The starting design is an 86-residue minibinder of three helices, set against a DUF4625 domain-containing protein from Flammeovirga.

Target sequence: MIKNIHQLFLYSLLVFFLFNCQTEENVSKDIMQIESLTSEIVSFSETDQFLEVIAKVDYVDMSYLRVDIHSMNQNISSWDVTHIYNDLDNYTFHGQFSIPEGAYGEYEIIIYLSDKENNIISKNIPVFIEP

Starting design: SAEELRRRIASAKEIFEEYYRQLREKYGERKVRYLREAFDSLIDFYEFYADEMEDLSPKAQYNILEDYKKEIYGKLRKARRYIEEQ

The two are predicted to dock like this:
């Protein structure tokens, strides 16, 4: 079998595929991830309690990381906040959020990660805030 | 457009101030202060986007406005439901 003819046919197929390749924007979207999300309640004193949130993420070009903290048993007095960050140190988010007085019960922490095209992924975890 | 989002934000703030006045009167400040904090924090997020919006693609701008409608109008409807409850 003549290898040169087979190789020419193969190179022609490769060139054809290169002309039909997709945009790099699709590749960037596929790379964006939230690898881990953890939280714990940290007490510096009996009156100073914080919700510590740590997330490890992957991205090429981030627009923001957004943190939502909200009650699973919503009522008019529920703690419910949004925080945004437009830069991270070493692909790691580390936040400490003062737990307001009376913010007890079942809560959810949601991390959103967005690129410059408003492609958004999210990850959530529950947390229980004891009296 | 950024101007449209800023106009919507300004309008939503005015509506919320009236809702919050009614809520405070009905329930007292201690019960309702976190509803204001929730609204204000979400407004701060969309004010960030209003500053960045003109540099984004038309598709991204459309998606931001749709997210705004879902989230901000959702907060306003929630506040209204508490006013009407009883």
């Amino acid at each position: 079998m003549i290898k040169n003819i087979h190789q020419l046919f193969l190179y022609s197929l490769l060139v054809f595929f290169l002309f039909n390749c997709q945009t790099e924007e699709n590749v960037s979207k596929d790379i964006m991830q939230i690898e881990s999300l953890t939280s714990e309640i940290v007490s510096f004193s009996e009156t100073d309690q914080f919700l510590e949130v740590i997330a490890k993420v992957d991205y090429v070009d981030m627009s923001y990381l957004r943190v939502d903290i909200h009650s699973m048993n919503q009522n008019i007095s529920s703690w419910d906040v949004t925080h945004i960050y437009n830069d991270l140190d070493n692909y790691t988010f580390h936040g400490q959020f003062s737990i307001p007085e009376g913010a007890y019960g079942e809560y959810e922490i949601i991390i959103y990660l967005s690129d410059k095209e408003n492609n958004i992924i999210s990850k959530n975890i529950p947390v229980f805030i004891e009296p | 457009s950024a101007e449209e989002l800023r106009r919507r934000i300004a309008s939503a703030k005015e509506i919320f101030e009236e809702y919050y006045r009614q809520l405070r009167e009905k329930y007292g400040e201690r019960k309702v202060r976190y509803l204001r904090e929730a609204f204000d924090s979400l407004i701060d997020f969309y004010e960030f986007y209003a500053d960045e919006m003109e540099d984004l693609s038309p598709k991204a701008q459309y998606n931001i406005l749709e997210d705004y409608k879902k989230e901000i109008y959702g907060k306003l409807r929630k506040a209204r439901r508490y006013i009407e409850e009883q």

The binder's second helix lies across the target's strands, with F45, F48 and Y49 against target Y64. Binder Y27, V32 and Y82 gather around target I76 in a loop, while E71 and K75 in the third helix form salt bridges to target R66 and D80. All structures and binding effects here are computed predictions, not laboratory measurements. Each mutant is compared with the reference, the best design up to that point, and every replacement is in the binder.

## Mutant 1: positions 56 and 81

Problem: Loop residue L56 only grazes target K116, and R81 in the third helix has no lasting target contact. What follows from L to Y at position 56 with R to E at position 81?

Solution: The pair is predicted to be very harmful. No reliable pose emerges, and either the added bulk or the charge reversal could be responsible.

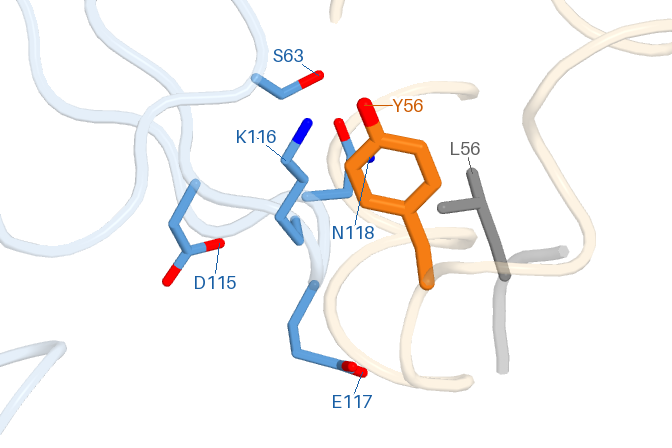
L to Y at position 56, overlaid on the reference pose near target K116, E117 and N118, with the old side chain gray, the new one orange and target residues blue. Here and below, any dashes link polar atoms that lie close in one sampled model; the discussion ignores those that don't recur across predictions.

## Mutant 2: position 56

Problem: What does L to Y at position 56, beside target K116, do alone?

Solution: It too is predicted to be very harmful. The binder's placement is again uncertain, so tyrosine is enough to unsettle this design, though the contacts do not show why.

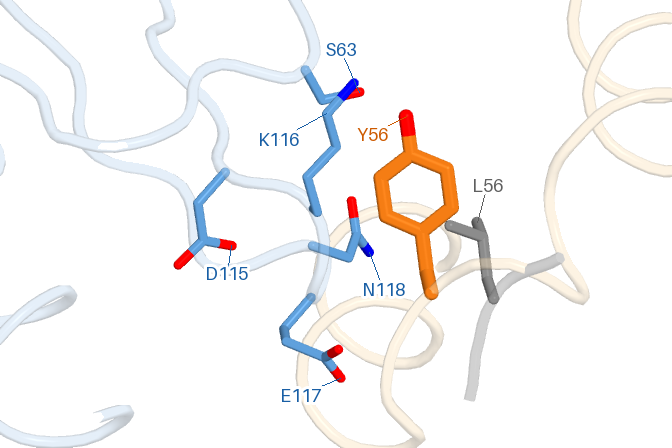
L to Y at position 56, overlaid on the reference pose near target S63 and K116.

## Mutant 3: positions 45 and 82

Problem: Binder F45 rests on target Y64, R66 and I84, and binder Y82 on target N75 and I76. How do F to H at position 45 and Y to F at position 82 fare?

Solution: Together they are predicted to be harmful. F82 keeps its neighbours, but H45 loses target R66, and binder F48 loses target I84. The smaller, more polar histidine is the likelier cause, although this pair cannot establish that.

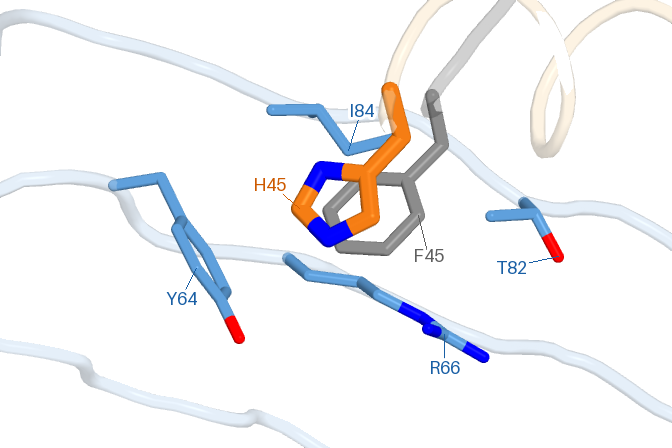
F to H at position 45, with target Y64, R66 and I84.

## Mutant 4: positions 63 and 71

Problem: In the third helix, N63 brushes target N118, while E71 pairs with target R66 and lies near the like charge of target D68. What about N to Q at position 63 with E to R at position 71?

Solution: This mutant is predicted to be harmful and has no dependable pose. Arginine might suit target D68, but it would trade the salt bridge with R66 for repulsion. The glutamine's share is unknown.

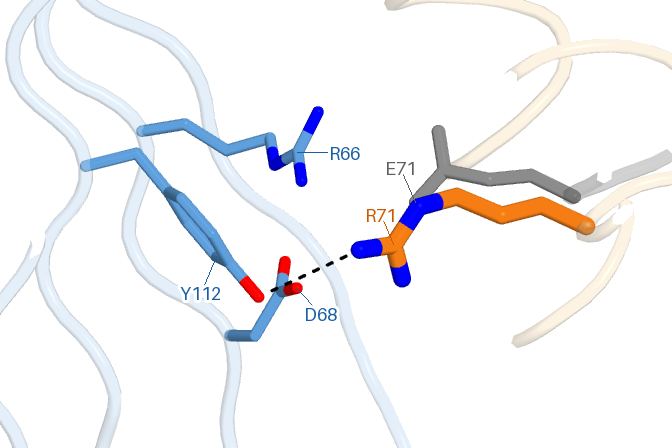
E to R at position 71, with target R66, D68 and Y112.

## Mutant 5: positions 54 and 56

Problem: Binder E54, in the second helix, makes no consistent target contact, and L56 skims target K116. What happens with E to D at position 54 and L to Y at position 56?

Solution: The combination is predicted to be very harmful, leaving the pose unresolved. Tyrosine alone does the same, and shortening the nearby acid offers no rescue.

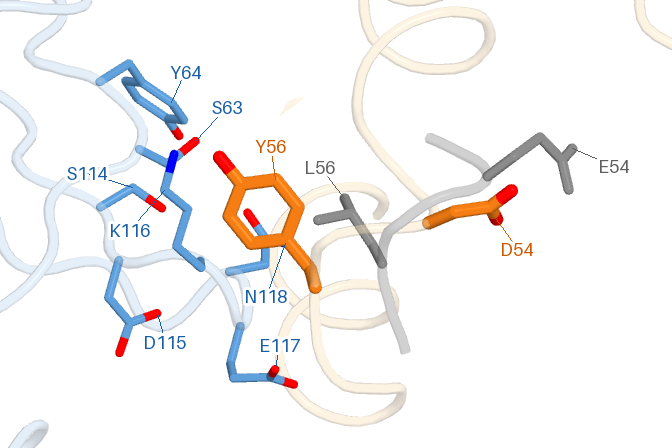
E to D at position 54 and L to Y at position 56, overlaid on the reference pose near target S63, Y64 and K116.

## Mutant 6: positions 48 and 75

Problem: Binder F48 lies against target Y64 and I84, and binder K75 pairs with target D80. What comes of F to H at position 48 with K to Y at position 75?

Solution: These replacements are predicted to be harmful. The binder adopts a different pose, with H48 hydrogen-bonding to target N86 and Y75 to the backbone of target T82. The new bonds apparently fail to repay the lost aromatic packing and salt bridge.

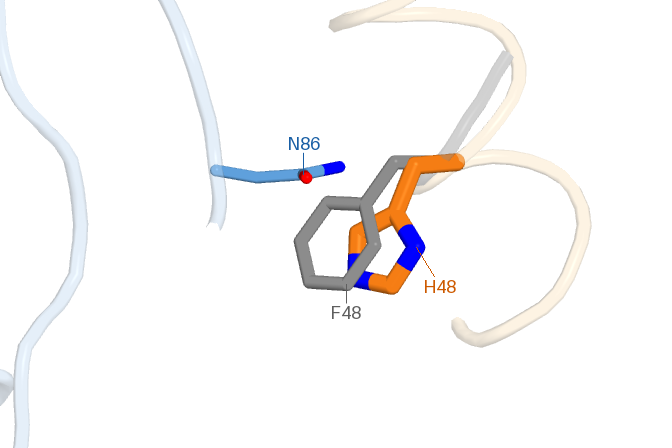
F to H at position 48 beside target N86, with the old binder overlaid on the new pose.

## Mutant 7: position 45

Problem: What does F to H at position 45 do by itself, where phenylalanine meets target Y64, R66 and I84?

Solution: It is predicted to be harmful. As in mutant 3, H45 loses target R66, binder F48 loses target I84, and binder K31 loses its hydrogen bond to target S77. Hydrogen bonds gained elsewhere do not compensate, suggesting that this patch prefers the larger, nonpolar ring.

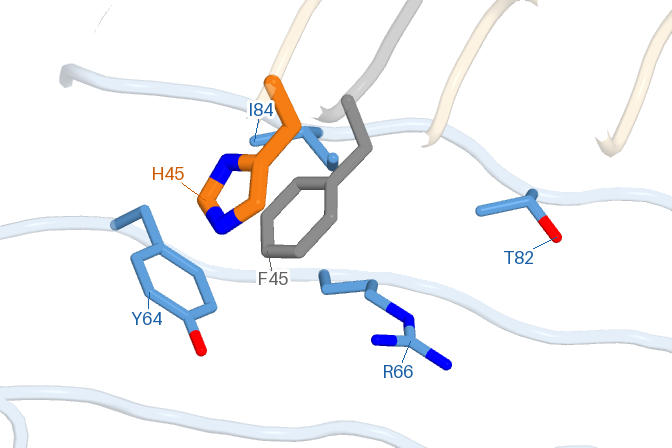
F to H at position 45, among target Y64, R66, T82 and I84.

## Mutant 8: positions 45 and 57

Problem: Binder F45 covers target Y64, R66 and I84, and loop residue S57 hydrogen-bonds to target E117. How does the design take F to Y at position 45 with S to Y at position 57?

Solution: The two tyrosines are predicted to be very harmful, and no trustworthy pose remains. A hydroxyl may fit poorly at 45, or a ring may crowd the loop at 57; the effects cannot be separated.

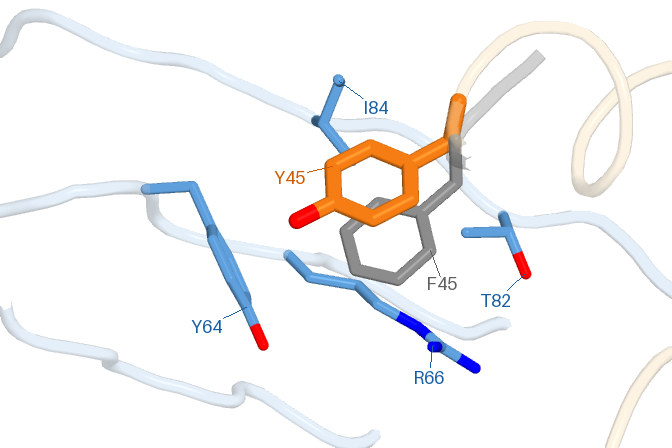
F to Y at position 45, overlaid on the reference pose near target Y64, R66 and I84.

## Mutant 9: positions 31 and 34

Problem: Early in the second helix, K31 makes a backbone hydrogen bond with target S77, and Y34 leans on target S77, W79 and P100. What results from K to R at position 31 with Y to L at position 34?

Solution: This pair is predicted to be very helpful and becomes the reference. R31 keeps the bond, L34 adds target S78 to its neighbours, and binder Y82 gains a hydrogen bond to the backbone of target N75. Leucine may nestle into this loop more easily than tyrosine, but neither replacement can be credited alone.

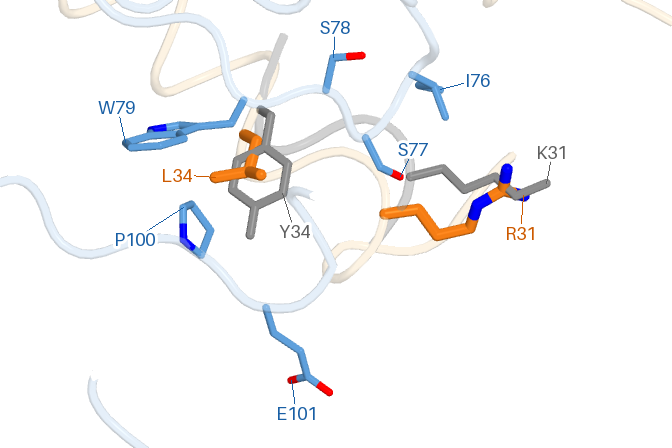
K to R at position 31 and Y to L at position 34, with target S77, S78, W79 and P100.

## Mutant 10: positions 42 and 48

Problem: Binder L42 sits against target T82, and F48 against target Y64 and I84. What is the effect of L to K at position 42 with F to L at position 48?

Solution: The result is predicted to be very harmful. K42 forms a salt bridge to target D80 and a hydrogen bond to T82, but approaches the positive R66. L48 no longer reaches target Y64. Repulsion, lost packing or both may outweigh the new bonds.

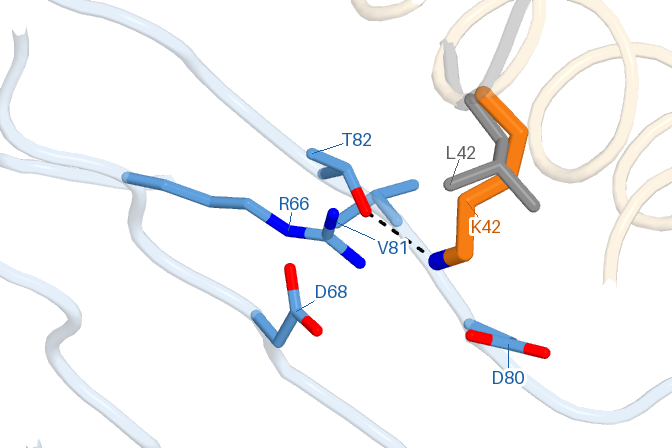
L to K at position 42, with target R66, D80 and T82.

## Mutant 11: position 38

Problem: Binder A38, in the second helix, presses on target D80. What does A to G at position 38 do?

Solution: Glycine is predicted to be helpful and is carried forward. It only lightly touches target D80 and V81. Glycine usually destabilizes a helix, but here removing a methyl group may relieve crowding against the target.

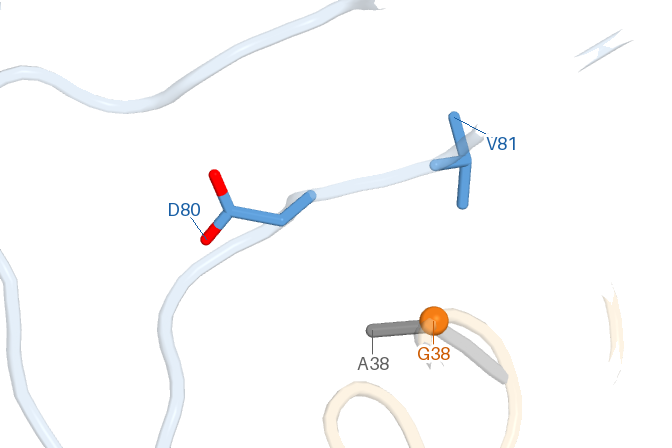
A to G at position 38, with target D80 and V81.

## Mutant 12: position 45

Problem: In the updated reference, F45 still contacts target Y64, R66 and I84. How does F to H at position 45 fare now?

Solution: Here it is predicted to be very harmful. Histidine keeps all those neighbours, so losing R66 cannot be the general explanation. Its polarity and smaller surface offer a reason that fits each histidine mutant at this position.

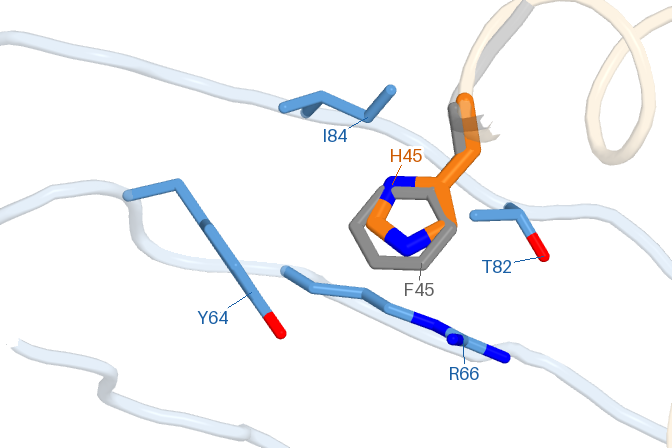
F to H at position 45, beside target Y64, R66 and I84.

## Mutant 13: position 31

Problem: Binder R31 makes a backbone hydrogen bond with target S77. What follows from R to F at position 31?

Solution: Phenylalanine is predicted to be very harmful. The pose shifts, F31 finds no stable partner, and binder K78 loses its hydrogen bond to target Q74. This site may need a long, flexible, polar side chain.

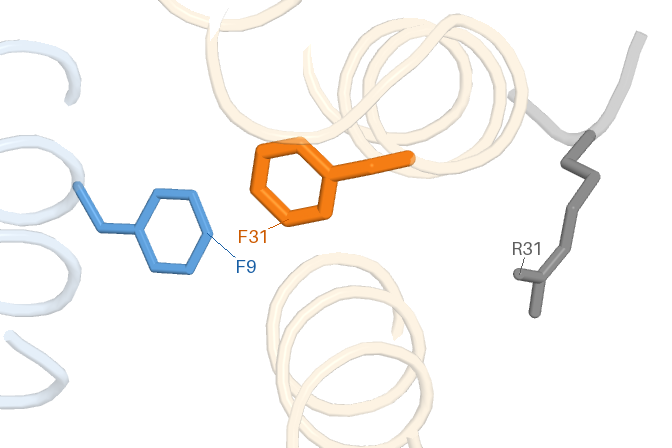
R to F at position 31, with target F9 drawn and the old binder overlaid on the new pose.

## Mutant 14: position 56

Problem: Binder L56 still just brushes target K116. What does L to Y at position 56 do in a reference carrying R31, L34 and G38?

Solution: This time it is predicted to be helpful, and the mutant becomes the reference. Y56 hydrogen-bonds to target S63 and lies against E117 and N118, using both hydroxyl and ring. The contacts do not explain the reversal; perhaps the intervening replacements seat the binder in a way that accommodates tyrosine.

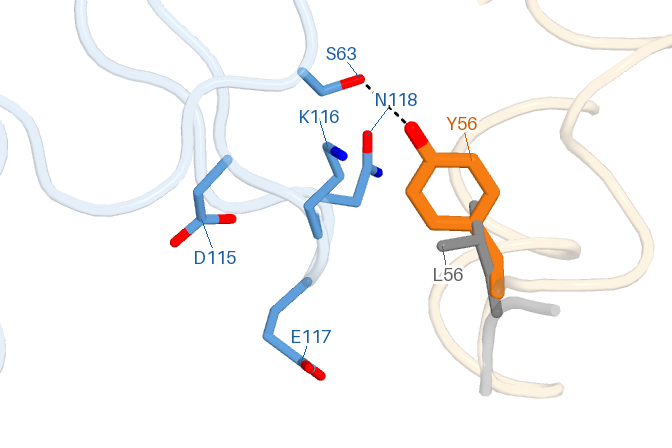
L to Y at position 56, with target S63, E117 and N118.

## Mutant 15: position 49

Problem: Binder Y49 rests on target Y64 and hydrogen-bonds to both Y64 and N118. What about Y to L at position 49?

Solution: Leucine is predicted to be harmless, with no real gain, so the reference keeps tyrosine. L49 loses the hydrogen bonds but stays against target Y64, suggesting that packing matters more here.

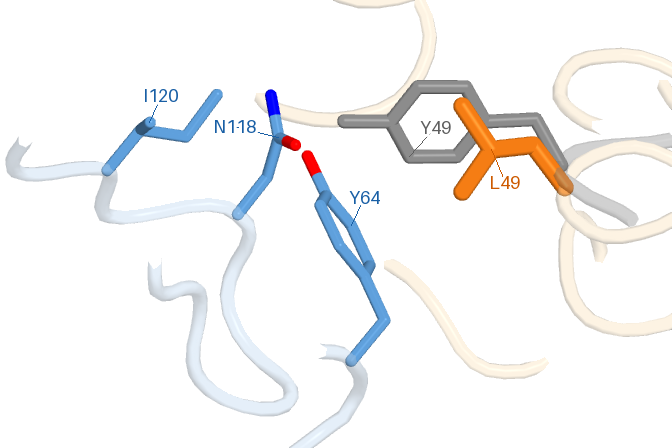
Y to L at position 49, with target Y64, N118 and I120.

## Mutant 16: position 31

Problem: What happens with R to V at position 31, where arginine has its backbone hydrogen bond with target S77?

Solution: Valine is predicted to be very harmful and yields no convincing pose. Like phenylalanine, it lacks the flexible reach and positive charge shared by lysine and arginine, which may be what this site needs.

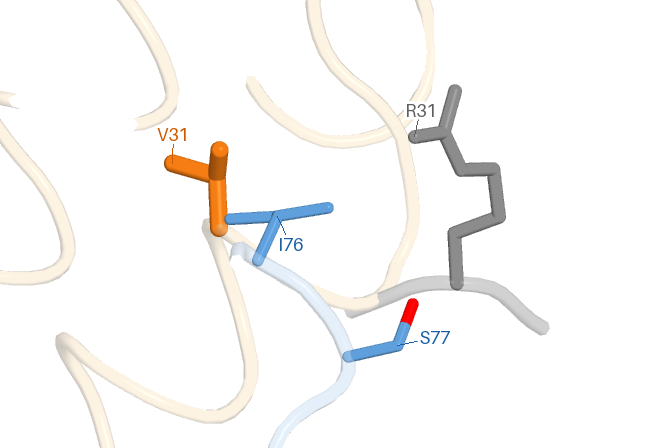
R to V at position 31, overlaid on the reference pose near target I76 and S77.

## Mutant 17: positions 34 and 64

Problem: Binder L34 fits against target S78, W79 and P100, and binder I64, in the third helix, against target N118. How do L to F at position 34 and I to M at position 64 fare?

Solution: The pair is predicted to be harmful. F34 moves from target W79 and P100 toward I76 and S77, M64 scarcely reaches N118, and binder R30 loses its salt bridge to target E101. Gains elsewhere, including bonds to target D80, do not make up the difference. An aromatic ring may fit poorly at 34, but methionine could also be responsible.

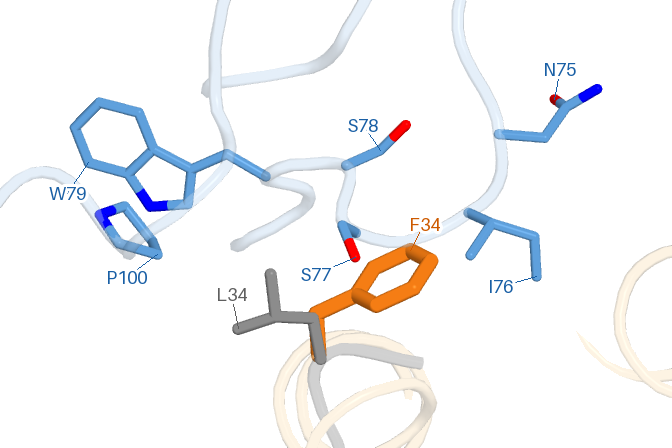
L to F at position 34, with target I76, S77, W79 and P100.

## The final design and what the target wants

The best design is mutant 14, which carries R31, L34, G38 and Y56. It is predicted to be a large improvement on the start, with a confidently modelled interface.

Final design: SAEELRRRIASAKEIFEEYYRQLREKYGERRVRLLREGFDSLIDFYEFYADEMEDYSPKAQYNILEDYKKEIYGKLRKARRYIEEQ

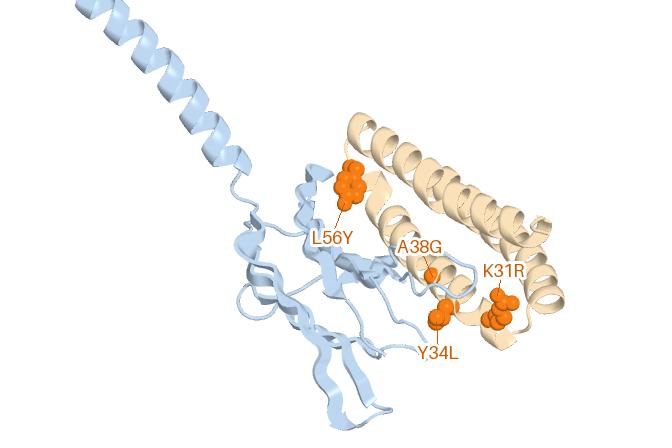
The whole final complex, with the target pale blue, the binder pale orange and the side chains that differ from the start as orange spheres.

The predictions favor a nonpolar centre on the second helix, with phenylalanine at 45 against target Y64, R66 and I84. Binder F48 and L42 seem worth keeping, though they are only replaced in pairs, and either tyrosine or leucine serves at 49.

Along the target's S77 to D80 stretch, they favor arginine at 31 together with leucine at 34, and glycine at 38. Binder Y27, V32 and Y82 surround target I76, while R30 and E71 supply opposite charges to target E101 and R66, though none of these is tested alone. Tyrosine at 56 adds contacts with target S63, E117 and N118, but is favored only once the replacements at 31, 34 and 38 are present.

The predictions argue against histidine at 45 and phenylalanine or valine at 31. Less certainly, they also disfavor placing a positive charge near target R66 from position 42 or 71.